# Fitting a minibinder to a Suillus lectin domain

The surface covered by the binder in this study was built mostly from β-strands, with loops and a little helix alongside. It belonged to a ricin B lectin domain-containing protein from Suillus, possibly just one domain of that protein.

The target sequence was: MSGFCGRVTNVKYYDVPLTVDDGGDEWTGIYRWDEPTQTHLMAVKNNAAADTYLAWDDDMMAGTSDREYWWNLFTTQGKMAFRVPNKPGSTEGFYTLHMEADLSIILKYQVGDPTDAQLWTVLDE

The 67-residue minibinder began as: QRRRTSKDVVYEMYSEPAREMVAEPSLVNKLSPGPKAQFSEVLQQAADYYGTPEQKLLLAKFRRLAQ

Structure prediction before any mutation:
């Protein structure tokens, strides 16, 4: 099974691993190649809490869901971005998981390739 | 203590479905040009990174089917 189990760090702000809603900093990424849509998908489960998945809320903030949430996965040079297409089938504009300088984590609209603040690396443990 | 890098994670994300596709070649023929190029690029990166005969063979099989 493809995926990861470990901590997730932002490429630009790498001192603090990904955490959301007081959950732990260890996650399980569950990868899926979705052949009908030809997209790479990933659900990102928190290891410390039952049925807790990385997601987002109405304010475009990182959050959690009690059900699997399948991110549109972008990869480059061993790094990952977690994205929501701005409309079904879009290849241009994505709301992308983004860490700000104050270390808050938001969905930020991005046209073109993700920035370093929107790229993440994993330490699979 | 098992530890994989982010590259190991990403390269396996592409290699696993690629192994399925080369075992069932019609799946490669269904890919659009964009996904074909993306798989080919990442499998090349994986072959360079691992240097194993198995990874190089996977790349070669995928590219032949994707032509």
């Amino acid at each position: 099974m493809s995926g990861f189990c470990g901590r997730v760090t932002n490429v630009k702000y790498y001192d603090v691993p990904l955490t959301v809603d007081d959950g732990g900093d260890e996650w399980t990424g569950i990868y899926r190649w979705d052949e009908p849509t030809q997209t790479h998908l990933m659900a990102v489960k928190n290891n410390a809490a039952a049925d807790t998945y990385l997601a987002w809320d109405d304010d475009m903030m990182a959050g959690t869901s009690d059900r699997e949430y399948w991110w549109n996965l972008f990869t480059t040079q061993g790094k990952m971005a977690f994205r929501v297409p701005n409309k079904p089938g879009s290849t241009e504009g994505f709301y992308t998981l983004h860490m700000e300088a104050d270390l808050s984590i938001i969905l930020k609209y991005q046209v073109g390739d993700p920035t370093d603040a929107q790229l993440w690396t994993v330490l699979d443990e | 203590q098992r530890r994989r890098t982010s590259k190991d994670v990403v390269y396996e994300m592409y290699s696993e479905p690629a192994r399925e596709m080369v075992a069932e070649p019609s799946l490669v023929n269904k890919l659009s040009p964009g996904p074909k190029a993306q798989f080919s690029e990442v499998l090349q990166q994986a072959a360079d990174y691992y240097g194993t005969p198995e990874q190089k063979l996977l790349l070669a099989k995928f590219r032949r089917l994707a032509q």

Every structure and binding outcome here was estimated by computation, and none was measured. Each round made replacements in the best design so far, the parent, and was judged against it.

## Round 1: L31G

Replacing the binder's loop residue L31 with glycine had a negative predicted effect. Neither the starting design nor this variant had a reliable pose, so contacts could not explain the result.

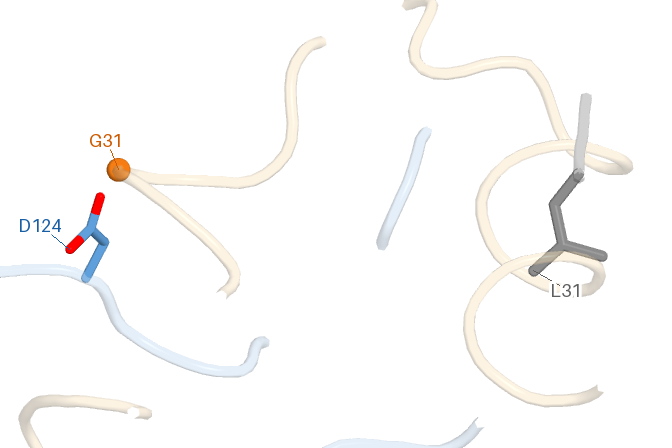
L31G near target D124, with the old binder overlaid on the new pose, the old side chain gray, the new one orange and the target blue. The close-ups each come from a single predicted structure, whose polar contacts are dashed; only those that persist from model to model count as bonds in the text.

## Round 2: P35V

P35V, in the binder's third helix, also ranked lower. Its placement was again uncertain, and the starting design remained the parent.

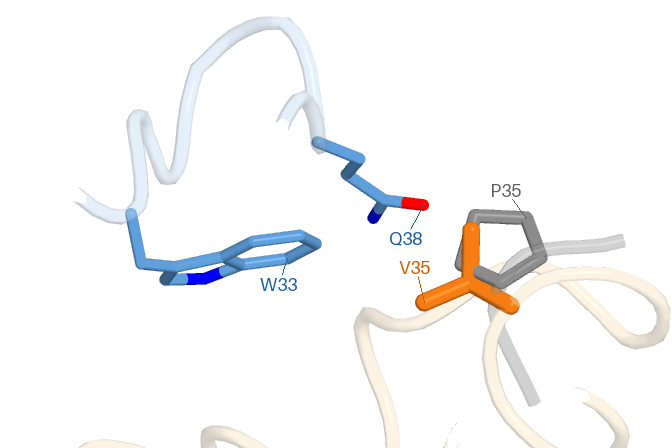
P35V beside target W33 and Q38.

## Round 3: Y14W

Y14W, in the first helix, brought a predicted gain and became the parent. A well-defined pose now appeared, with W14 packed against target H40 and hydrogen-bonded to target T75. Tryptophan's broad ring and its NH donor plausibly suited this pair of neighbors.

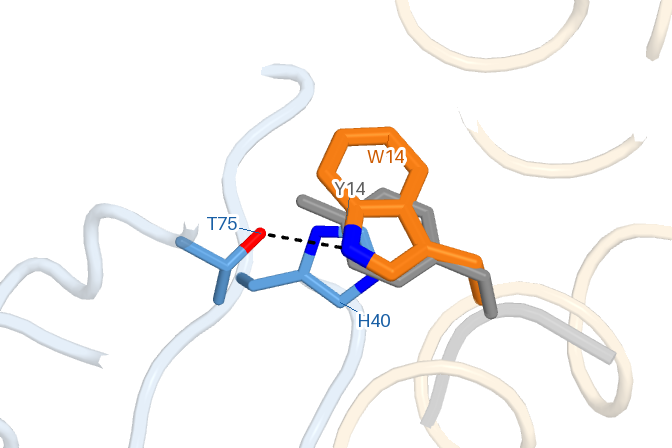
Y14W with target H40 and T75.

## Round 4: W14Y, S32T and P35Q

With W14Y, loop replacement S32T and P35Q together, the design was expected to be a much weaker binder. In the parent, S32 had hydrogen-bonded to target Q38, and P35 had packed against that same glutamine. The pose became unreliable. Losing tryptophan was a plausible cause, though not an isolated one.

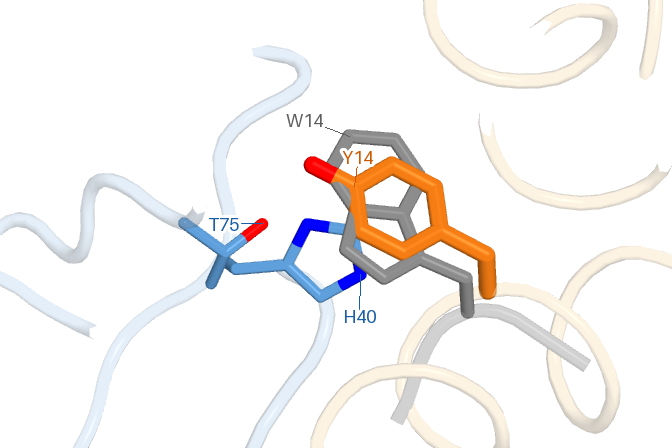
W14Y overlaid on the parent's pose at target H40 and T75.

## Round 5: S32T

S32T alone produced a large predicted loss. Serine had engaged target Q38 through backbone and side chain, whereas the variant had no dependable pose. Threonine kept the hydroxyl, so its added methyl may have disturbed the loop in this particular parent.

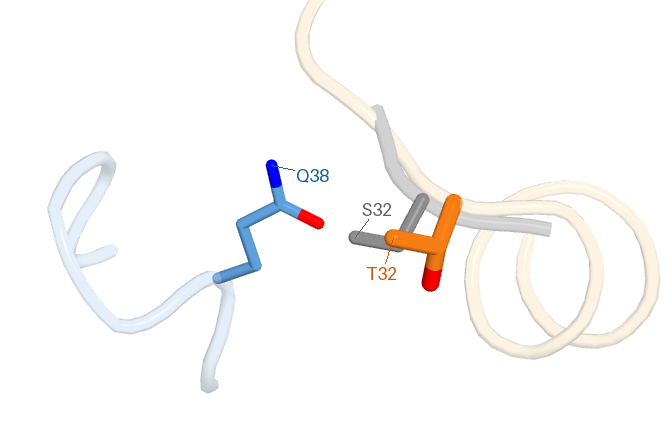
S32T overlaid on the parent's pose at target Q38.

## Round 6: R3N and W14I

The pair R3N and W14I ranked far lower, with no clear pose. R3, in the binder's opening loop, had formed a salt bridge with target E125, which neutral asparagine could not reproduce. Isoleucine lacked W14's ring and hydrogen-bond donor. Either loss could have mattered.

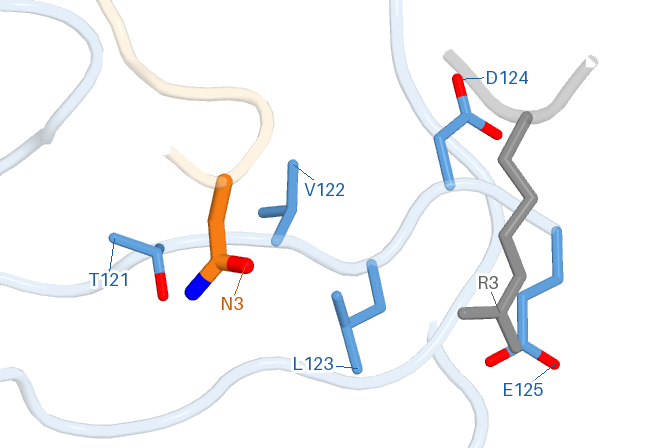
R3N overlaid on the parent's pose near target V122, D124 and E125.

## Round 7: V9F, E12R and E16R

V9F, E12R and E16R, all in the first helix, were predicted to bind much worse. V9 had nestled against target F4, V122 and D124, while E12 grazed target S2 and E16 hydrogen-bonded to it. Crowding at position 9 or the charge reversals might explain why no firm pose remained.

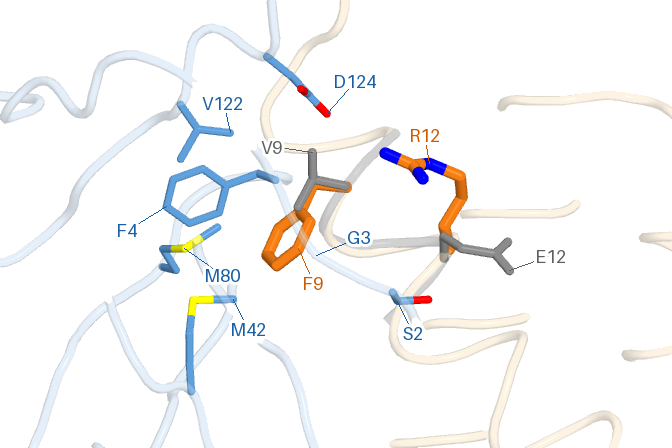
V9F and E12R overlaid on the parent's pose near target S2, F4, V122 and D124.

## Round 8: S32T and R64A

Combining S32T with R64A, in the fourth helix, had a strongly negative predicted effect. R64 had made no lasting target contact, and removing it did not rescue the pose already lost with S32T alone.

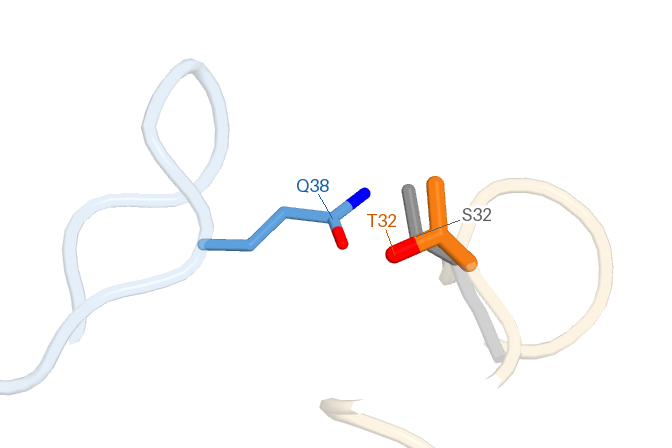
S32T overlaid on the parent's pose beside target Q38.

## Round 9: P17A

P17A, in the first helix, gave a large predicted loss. Proline had rested against the aromatic rings of target Y31 and W33, and the alanine variant could not be placed reliably. This parent may have depended on that extra nonpolar contact.

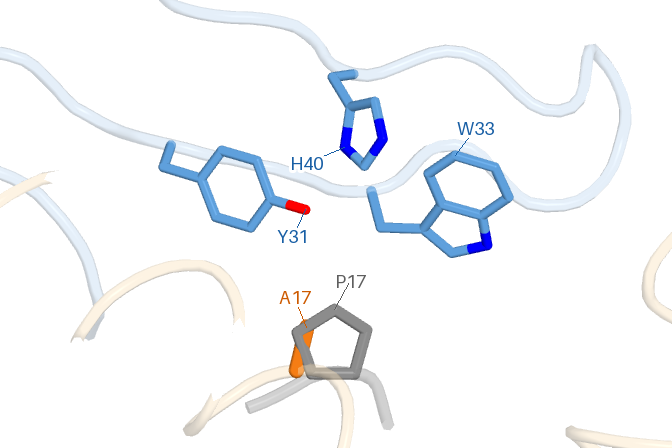
P17A near target Y31, W33 and H40.

## Round 10: E12R and E16F

With E12R and E16F, the design ranked far lower and lacked a trustworthy pose. Phenylalanine could not reproduce E16's hydrogen bonds to the backbone and side chain of target S2. However, E12R was present here as in round 7, so its role remained unresolved.

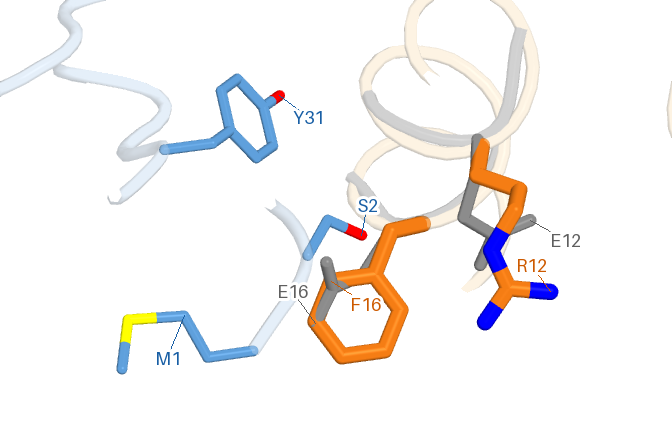
E16F and E12R overlaid on the parent's pose near target M1, S2 and Y31.

## Round 11: K7F, P17A and S32T

K7F in the first helix, together with P17A and S32T, was predicted to bind better, and all three were carried forward. Lysine had only brushed target Q77 and G78, whereas phenylalanine lay against them. A17 kept contact with target W33 but not Y31, and T32 preserved the hydrogen bonding to Q38.

Elsewhere, binder L27 gained packing against target E35, and binder F39 against H40, while the backbone of binder M13 lost its hydrogen bond to Y31. Two individually harmful replacements had thus become acceptable. Perhaps F7 anchored the helix against the target's loop, but K7F was never tried alone.

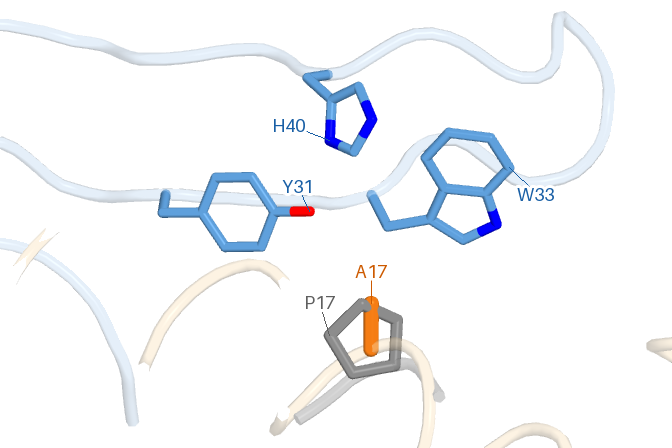
P17A beside target Y31, W33 and H40.

## Round 12: P35V

This time P35V yielded a large predicted gain and joined the parent. Proline had packed against target Q38, while valine only skimmed W33 and Q38. Binder L31 also lost contact with W33, and T32 lost its side-chain hydrogen bond to Q38. These contacts did not explain the gain, and the contrast with round 2 suggested that the surrounding sequence mattered.

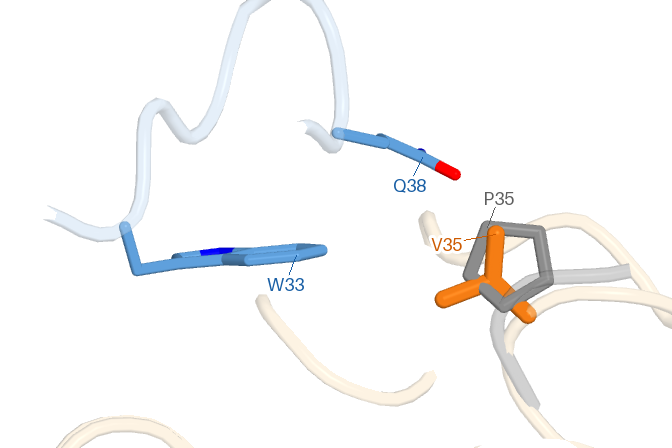
P35V with target W33 and Q38.

## Round 13: V10P

V10P, in the first helix, was expected to make a far weaker binder. Valine had packed against target T75 and G78, and no credible pose survived its replacement. Proline, lacking a backbone NH, may have distorted the helix.

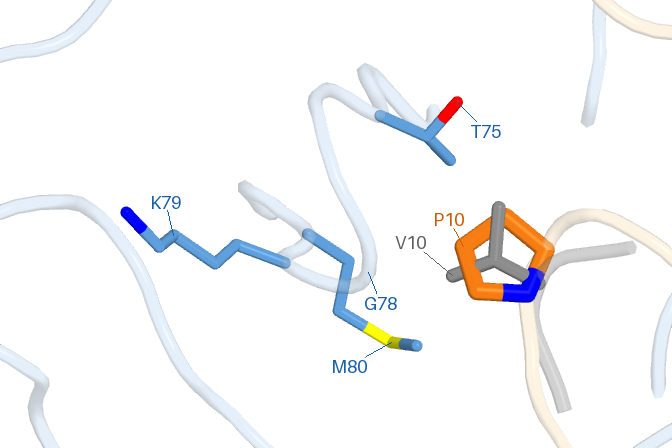
V10P overlaid on the parent's pose near target T75, G78 and M80.

## Round 14: V35T

V35T left predicted binding essentially unchanged, and valine stayed. The similarly shaped threonine packed against target W33 and hydrogen-bonded to Q38. That bond may merely have repaid the cost of taking a hydroxyl out of water.

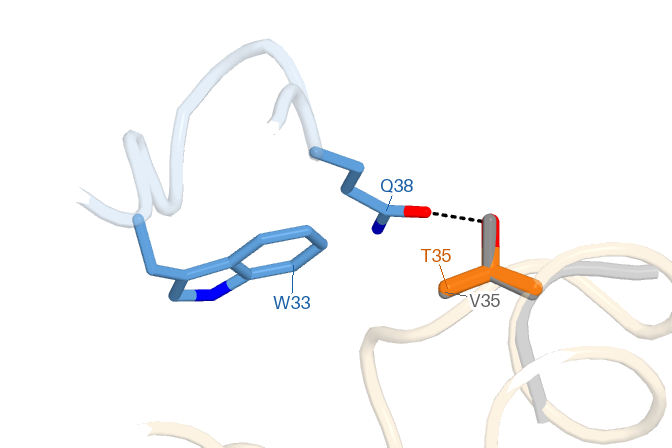
V35T beside target W33 and Q38.

## Round 15: T32Y and F39L

For T32Y with F39L, in the third helix, the predicted effect was strongly negative and the pose uncertain. T32's backbone had bonded to target Q38, and F39 had packed against W33 and H40. A bulky tyrosine in the loop or the loss of an aromatic ring could have been responsible.

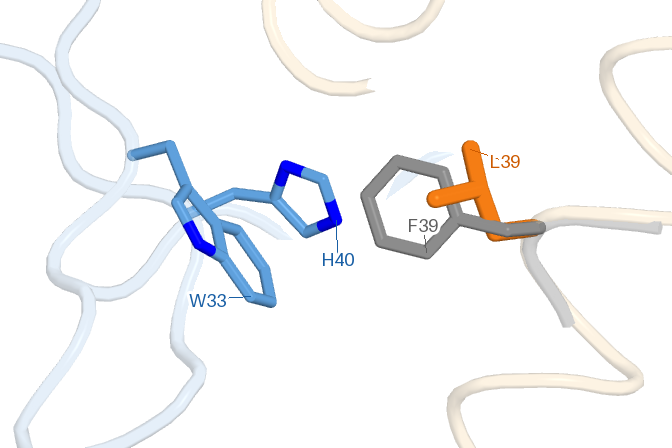
F39L overlaid on the parent's pose at target W33 and H40.

## Round 16: F7K, V9K and T32N

F7K, V9K and T32N together ranked far lower, without a settled pose. Lysines displaced the nonpolar groups that had covered target Q77 and G78, and F4, V122 and D124. Burying charge there was probably costly, although the loop replacement beside Q38 could also have contributed.

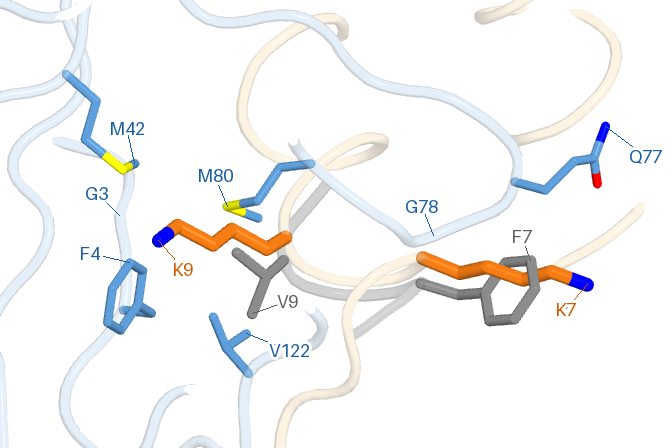
F7K and V9K overlaid on the parent's pose near target F4, Q77, G78 and V122.

## Round 17: N29A and R64A

N29A, in the second helix, and R64A delivered a predicted gain, and both were kept. Neither position touched the target consistently, before or after. Alanine favors helices and may have steadied the binder's fold, but the contacts offered no explanation.

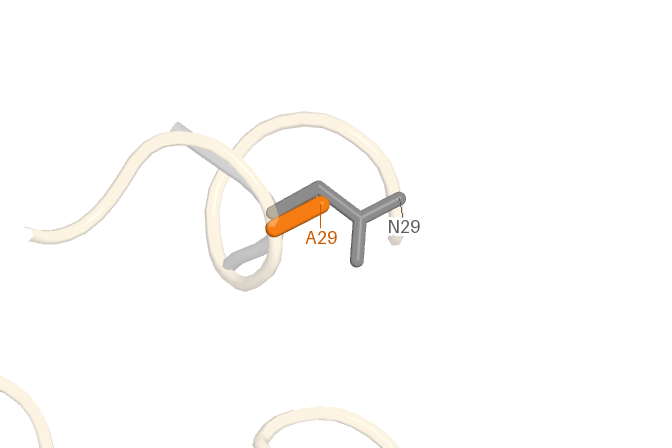
N29A, with no target residue close enough to be drawn.

## Round 18: L31Q

The loop variant L31Q was predicted to bind far worse. Leucine had packed against target Q38, whereas glutamine hydrogen-bonded to E35. The backbones of binder K30 and T32 lost their bonds to Q38, while binder V9, V10 and M13 gained contact with target M80. Leucine had apparently helped hold the loop in place.

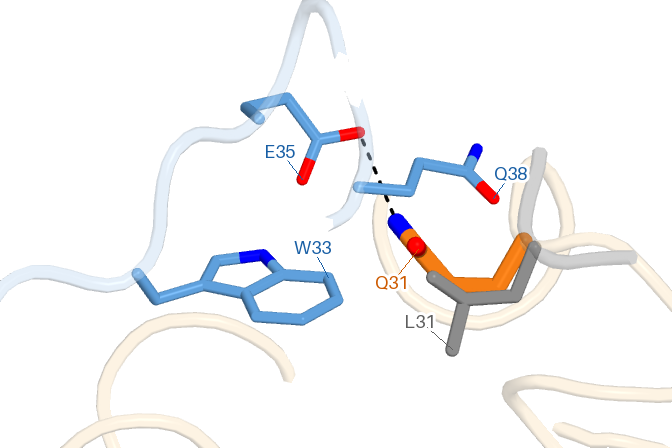
L31Q near target W33, E35 and Q38.

## Round 19: S6D

S6D, in the first helix, caused a large predicted loss and left no reliable pose. Serine had hydrogen-bonded to the backbones of target G78 and V122 while fitting against T121 and V122. Aspartate, larger, charged and lacking a hydroxyl donor, probably suited that niche poorly.

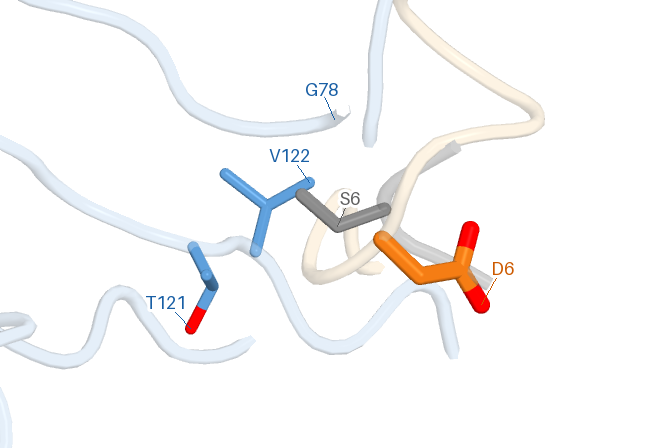
S6D overlaid on the parent's pose at target G78, T121 and V122.

## What this target wanted

The best design came from round 17 and carried K7F, Y14W, P17A, N29A, S32T, P35V and R64A. It ranked far higher than the start, with a confidently predicted interface.

Its sequence was: QRRRTSFDVVYEMWSEAAREMVAEPSLVAKLTPGVKAQFSEVLQQAADYYGTPEQKLLLAKFRALAQ

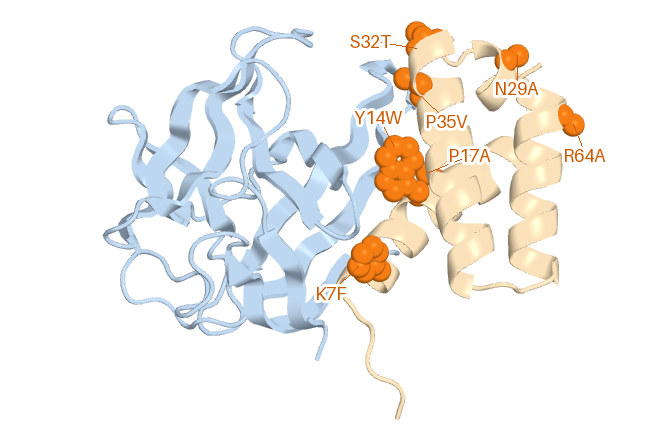
The final complex, with the target pale blue, the binder pale orange and side chains that differ from the start as orange spheres.

The predictions favored a largely nonpolar face on the binder's first helix: aromatic F7 against target Q77 and G78, compact V9 against F4 and V122, V10 against T75 and G78, and tryptophan at 14 for H40 and T75. Binder M13 covered target Y31, M42 and L73, though it was never varied. Polar groups flanked this face, with small, neutral S6 bonding to target backbone, E16 bonding to S2, and the untested R4 pairing with D124.

Around target Q38, the models favored leucine at binder position 31 and backbone hydrogen bonds from K30 and T32. Valine or threonine served at 35, and aromatic F39 lay against target W33 and H40.

The predictions argued against aspartate at 6, proline at 10 and glutamine at 31. Less certainly, since these came in combinations, they disfavored lysine at 7 or 9 and replacing W14, E16 or F39. Replacements at 17, 32 and 35 depended on their context, so a predicted loss in one parent did not rule them out in another.